# Side-chain swaps in a minibinder against a DUF2505 protein

The starting design is an 84-residue minibinder that rests two helices and a strand against its target, a DUF2505 domain-containing protein from Actinomycetes. Every structure and binding outcome here is computed, not measured.

Target sequence: MMIELGLTHPAPPPAVFEMLTDPEFIALRCASSEALSFTQSVTTTGPETVVEVERTLSTAELPELLRNFARNGIKVHETLTWGPPAADGARDVQVALDFVGQPMKMRGTMRLVATPEGSALAVRAELKAAIPLLGGKIEKVTAPFIISAIETEEKVGHEWLTSR

Starting binder: MSRARVIEALAHVRRARRELEREVEELLARGDPRAERVAEVVERLWDISLRVIAESEGYTYRAEERRRRGALDRTERDRFERIP

Here is the predicted structure of the unmutated complex.
Amino acid sequence: MMIELGLTHPAPPPAVFEMLTDPEFIALRCASSEALSFTQSVTTTGPETVVEVERTLSTAELPELLRNFARNGIKVHETLTWGPPAADGARDVQVALDFVGQPMKMRGTMRLVATPEGSALAVRAELKAAIPLLGGKIEKVTAPFIISAIETEEKVGHEWLTSR
Amino acid sequence: MSRARVIEALAHVRRARRELEREVEELLARGDPRAERVAEVVERLWDISLRVIAESEGYTYRAEERRRRGALDRTERDRFERIP
Repeated sequence: MMIELGLTHPAPPPAVFEMLTDPEFIALRCASSEALSFTQSVTTTGPETVVEVERTLSTAELPELLRNFARNGIKVHETLTWGPPAADGARDVQVALDFVGQPMKMRGTMRLVATPEGSALAVRAELKAAIPLLGGKIEKVTAPFIISAIETEEKVGHEWLTSR
Repeated sequence: MSRARVIEALAHVRRARRELEREVEELLARGDPRAERVAEVVERLWDISLRVIAESEGYTYRAEERRRRGALDRTERDRFERIP
């Protein structure tokens, strides 16, 4: 199942990159998602910046179809690999989301570009559940939670970038 | 605790931390051994910021690993657990 989202931020690409790779912002967005626990890691080596987040999510509010994957919470490992900036500050990002111990993953890209209003962040990733007969249904039920998490990050980003 | 107030507080700590990070870079460029001591203060400011976030959101915070490989290369690992 393909997930496509267009996000906006009220700041130019260098400021948005700085925010999205800032351990303080990453902690705030993860806490805002109400995870049971999370860990974060930001590694910068030369022009490359890698953001890793691992979250344990509650299954209490999930449909029965999803609860069957984990009784003690769902563990999700996120890896964002930020490439170097172009001359105009645009950046490409490799996106990986792994549902630990489950035959489900998401792979794709994001692209951060300048706009007259600040920045746009285009998300294009494939969610795949390798489960016979049920994979497509599981993808359909899971996608709204992924989209909601991404939209929560955008909302927290707007608050961060406009606070004084 | 309001999120706007938290973000404002974090901005003040981050400004102070950035000034000291610049000092560490300058000390390293000269080979001054004080660089390590100032870098330790920078680490304390990171811990303050992350603890403010944890406290405001109802989490416990723990720094599991912090490594410095110069001013441009840094590895940090932080753990947050929600308070019931």

The binder's helices cover the target's helical face, where Glu24 forms salt bridges with binder Arg14 and Arg17. The binder's second strand pairs with the target's strand around Phe38 and Gln40. Each step modifies the parent sequence, the best design up to that point.

## Arg14→Phe/Tyr59→Gln/Thr75→Tyr

Introduce Arg14→Phe/Tyr59→Gln/Thr75→Tyr and the result is a large decline in predicted binding. No reliable pose emerges. In the parent, Arg14 in the first helix pairs with target Glu24, Tyr59 in the first strand lies against Ala31 and Phe38, and Thr75 only grazes the target. Losing a charge and an aromatic contact may both matter, but their effects cannot be separated.

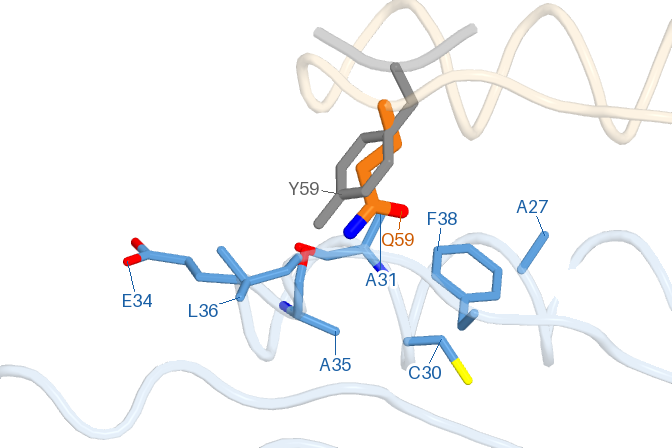
Tyr59→Gln overlaid on the parent's pose near target Ala31, Ala35 and Phe38, with the old side chain gray, the new one orange and target residues blue. Throughout, dashed lines are the polar contacts of just the one model drawn; the discussion ignores those that don't recur across predictions.

## Arg3→Lys

In this binder, Arg3→Lys is a neutral change for predicted binding. Arg3, in the first helix, hydrogen-bonds to target Ser32 and pairs with Glu159, whereas lysine makes no lasting contact. Those interactions appear dispensable, and the parent stays.

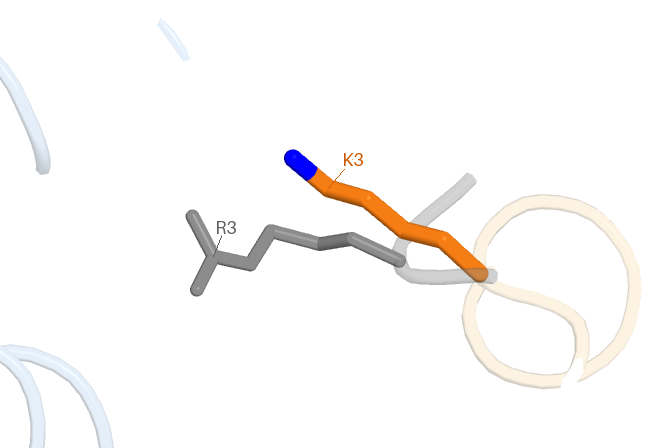
Arg3→Lys with the old binder overlaid on the new pose and no target residue close enough to draw.

## Thr75→Phe

Carrying Thr75→Phe, the binder is improved in predicted binding relative to the parent sequence. On the second strand, threonine skims target residues 41 to 43, while phenylalanine rests on Ser41 and Thr43. The ring probably buries more of the strand's surface. The swap is carried forward.

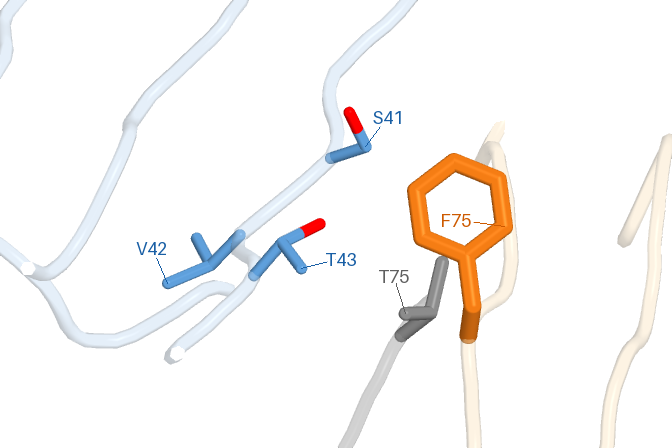
Thr75→Phe beside target Ser41, Val42 and Thr43.

## Phe75→Thr/Glu76→Arg/Asp78→Ser

Introduce Phe75→Thr/Glu76→Arg/Asp78→Ser and predicted binding improves. The restored Thr75 gives up the ring's packing but hydrogen-bonds to target Thr43. Position 76, previously marginal, gains a backbone bond to Val42, and Ser78 keeps aspartate's hydrogen bonds to Gln40. Binder Arg74 also gains a backbone bond to Thr44.

Longer strand pairing may explain the gain, as may removing two negative charges near an acidic target. No single swap can be credited, and all three are kept.

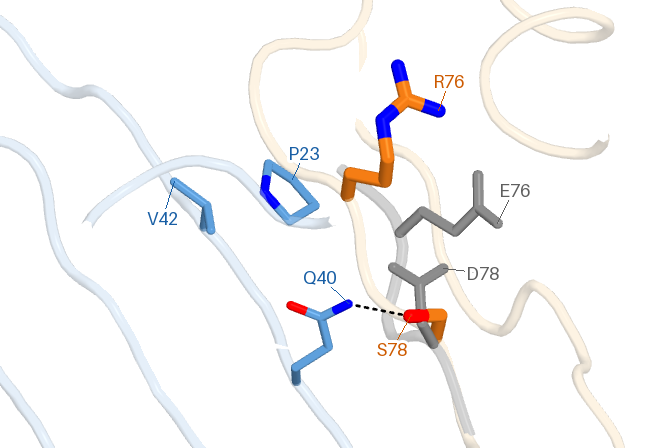
Asp78→Ser and Glu76→Arg with target Pro23, Gln40 and Val42.

## Arg74→Gln

Introduced here, Arg74→Gln is neutral for predicted binding. Both residues bond to target Thr44 through the strand's backbone, which plausibly makes the side chain unimportant. Arg74 stays.

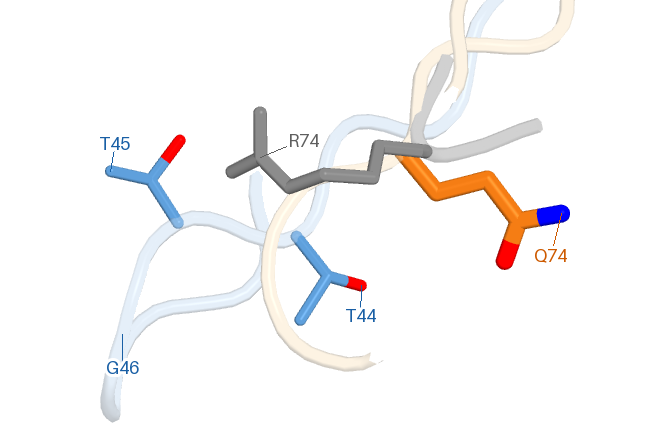
Arg74→Gln beside target Thr44, Thr45 and Gly46.

## Leu50→Pro/Glu64→Asp/Phe80→Met

With Leu50→Pro/Glu64→Asp/Phe80→Met, the binder is severely impaired in predicted binding relative to its parent. Pro50 still touches target Glu24, as leucine does, but proline lacks the amide hydrogen a helix needs and may distort the second helix. Asp64 loses a faint contact with Thr39. Met80 keeps the backbone bond and packing with Phe38 but trades Ala27 for Gln40. Either the proline or the missing ring could be responsible.

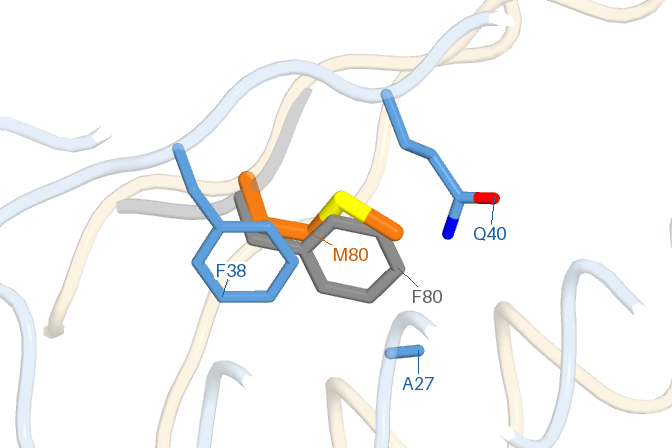
Phe80→Met with target Ala27, Phe38 and Gln40.

## Arg68→Trp

Introduce Arg68→Trp and the prediction is an improvement in binding. Neither residue at this first-strand position touches the target consistently. Elsewhere, binder Arg18 gains a salt bridge to Asp22 and Phe80 reaches Gln40, while Ser49 and Ser78 each lose a hydrogen bond. The effect seems indirect, and the contacts do not establish its cause. Trp68 joins the parent sequence.

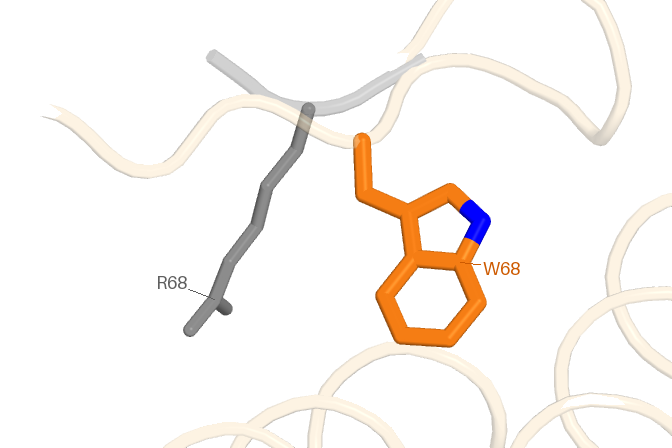
Arg68→Trp, with no target residue close enough to draw.

## Arg76→Gln

In this parent, Arg76→Gln is a neutral change for modelled binding. The backbone bond to target Val42 persists, although binder Thr75 loses its bond to Thr43. A positive charge therefore seems unnecessary at position 76. The parent is retained.

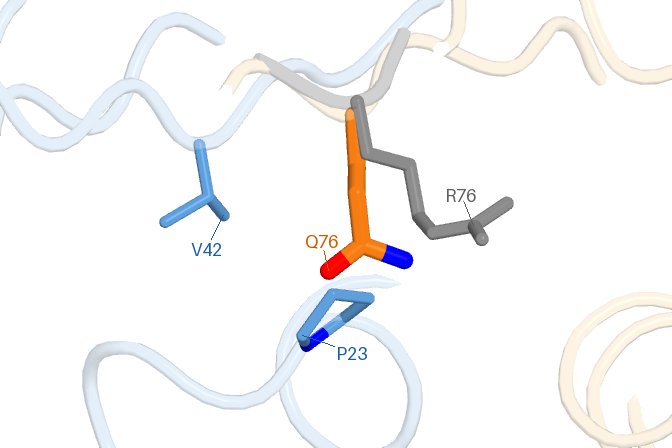
Arg76→Gln with target Pro23 and Val42.

## Arg76→Trp/Ser78→Asn/Phe80→Leu

Carrying Arg76→Trp/Ser78→Asn/Phe80→Leu, the binder is greatly impaired in predicted binding. All three strand positions keep their backbone bonds. Trp76 adds contact with target Pro23, and Asn78 adds contacts with Gln40. Leu80, however, lies against Phe38 alone, whereas phenylalanine also spans Ala27 and Gln40. Binder Arg18 loses its bridge to Asp22. The smaller side chain at 80 is a plausible, though unisolated, cause.

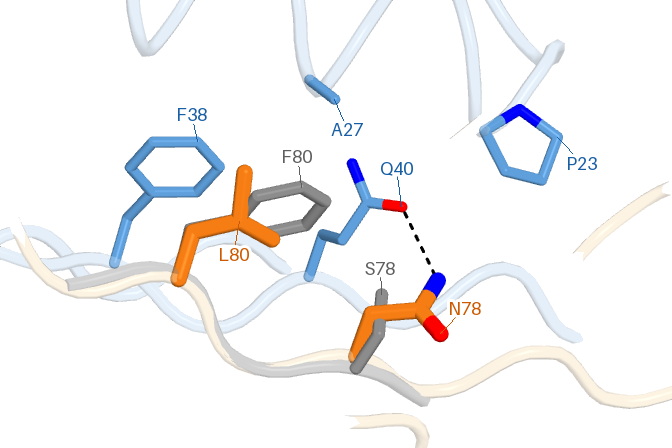
Phe80→Leu and Ser78→Asn with target Pro23, Ala27, Phe38 and Gln40.

## Arg77→Trp

Introduce Arg77→Trp and predicted binding declines. Arginine rests on target Ser41, and tryptophan also reaches Gln40 and Glu52. However, the backbone bonds from binder Leu72 to Gly46 and from Arg76 to Val42 disappear. The rigid, bulky ring may pry the paired strands apart. The swap is dropped.

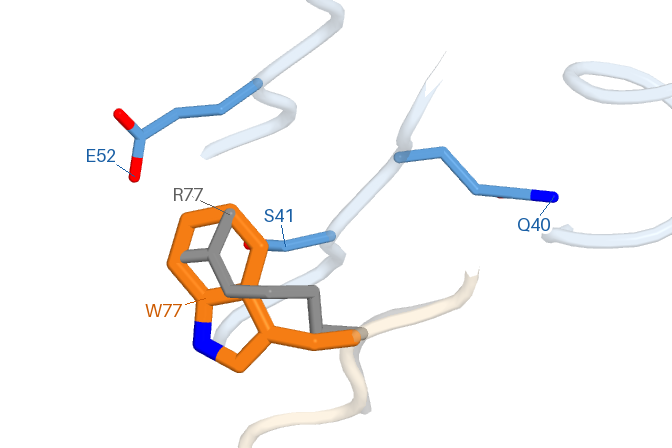
Arg77→Trp with target Gln40, Ser41 and Glu52.

## Glu57→Phe

Introduced into the second helix, Glu57→Phe is neutral for predicted binding. Both side chains lie against target Leu28 and Ala31. Glutamate's methylene groups may already cover this nonpolar patch adequately, and Glu57 stays.

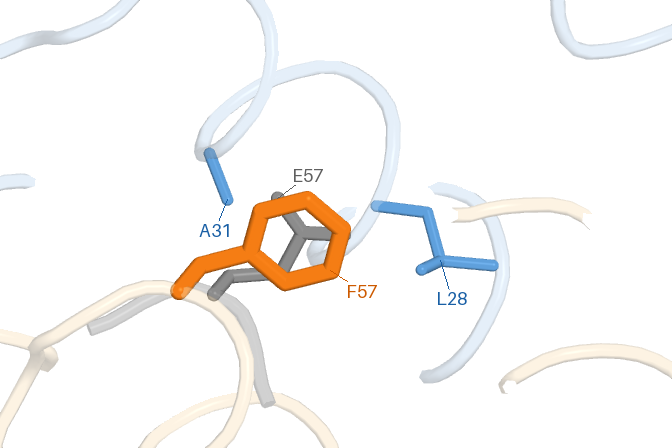
Glu57→Phe against target Leu28 and Ala31.

## Asp73→Asn

With Asp73→Asn, the binder is unchanged in predicted binding relative to the parent sequence. A glancing contact with target Thr44 becomes a backbone hydrogen bond, but this addition near the end of the pairing apparently contributes little. Asp73 stays.

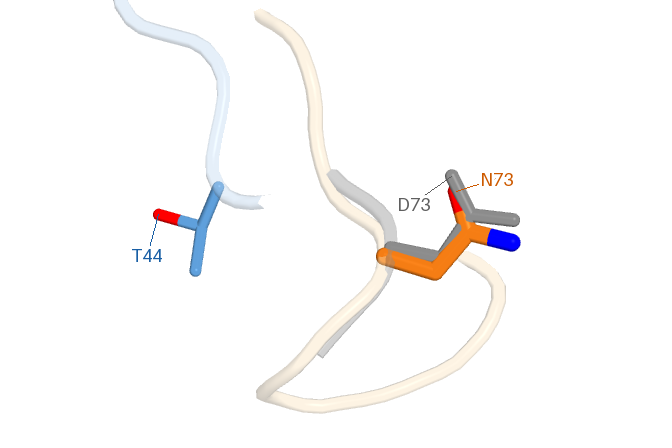
Asp73→Asn beside target Thr44.

## Arg74→Gln in the Trp68 parent

Introduce Arg74→Gln again, now alongside Trp68, and predicted binding does not shift. The backbone bond to target Thr44 again survives, consistent with a main-chain role. The parent stands.

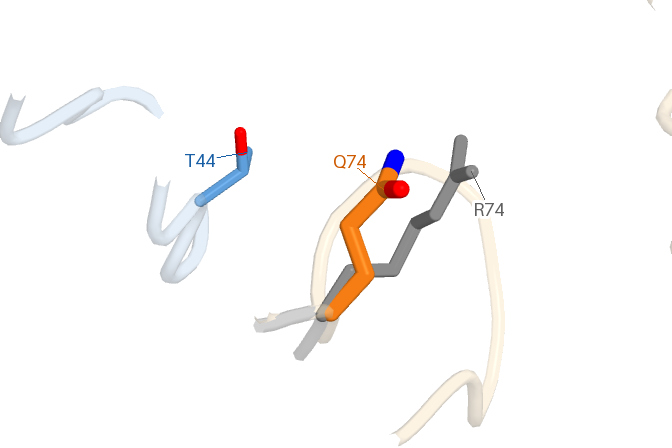
Arg74→Gln beside target Thr44.

## Arg77→Ala

In this binder, Arg77→Ala is a neutral change for predicted binding. Alanine still touches target Ser41, so most of the arginine seems expendable. This suggests that tryptophan's penalty comes from its shape rather than from the lost charge. Arg77 stays.

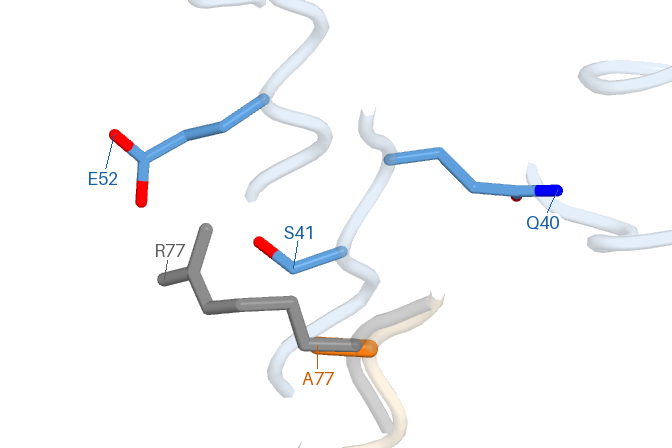
Arg77→Ala with target Gln40, Ser41 and Glu52.

## Ala4→Glu/Arg76→Val/Phe80→Leu

Carrying Ala4→Glu/Arg76→Val/Phe80→Leu, the binder is much weaker than its parent in predicted binding. Position 4, in the first helix, remains peripheral, although glutamate brings a like charge toward target Glu159. Val76 and Leu80 make no persistent target contact, so the backbone bonds to Val42 and Phe38 are lost along with phenylalanine's packing. Phe80 is again implicated but not isolated. The set is discarded.

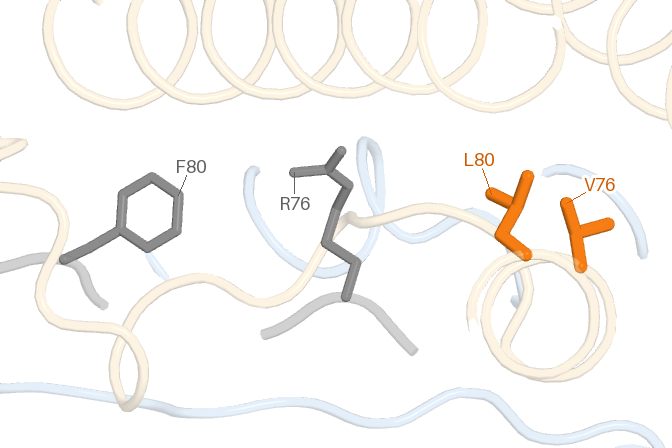
Phe80→Leu and Arg76→Val with the old binder overlaid on the new pose and no target residue close enough to draw.

## The resulting design

The best design differs from the start by Arg68→Trp/Glu76→Arg/Asp78→Ser. Its predicted binding is far better, and its interface is modelled with confidence.

Final binder: MSRARVIEALAHVRRARRELEREVEELLARGDPRAERVAEVVERLWDISLRVIAESEGYTYRAEERRWRGALDRTRRSRFERIP

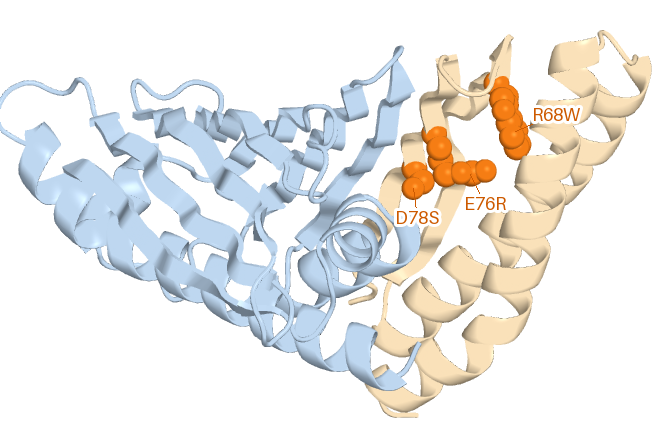
The whole final complex, with the target pale blue, the binder pale orange and side chains that differ from the start as orange spheres.

## What the predictions favor

The predictions favor continuous backbone pairing between binder residues 72 to 82 and the target's stretch from Leu36 to Gly46. Side chains along it have some freedom: arginine or glutamine at 74 and 76, and arginine or alanine at 77. Phe80, which spans target Ala27, Phe38 and Gln40, is worth keeping. Every variant replacing it fares far worse, though each carries other swaps. Tryptophan at 68 is favored without a direct contact.

On the helical face, binder Arg14, Arg17 and Arg18 complement target Glu24, Glu18 and Asp22. Ile7, Trp46, Leu50, Ile53 and Tyr59 supply nonpolar packing around target Pro23, Leu28, Ala31 and Trp160. These roles rest mainly on modelled contacts, since none of these positions is swapped alone.

The predictions disfavor tryptophan at 77 and, less certainly, proline at 50 or losing Arg14 and Tyr59 together. Extra side-chain contacts appear not to make up for broken strand pairing.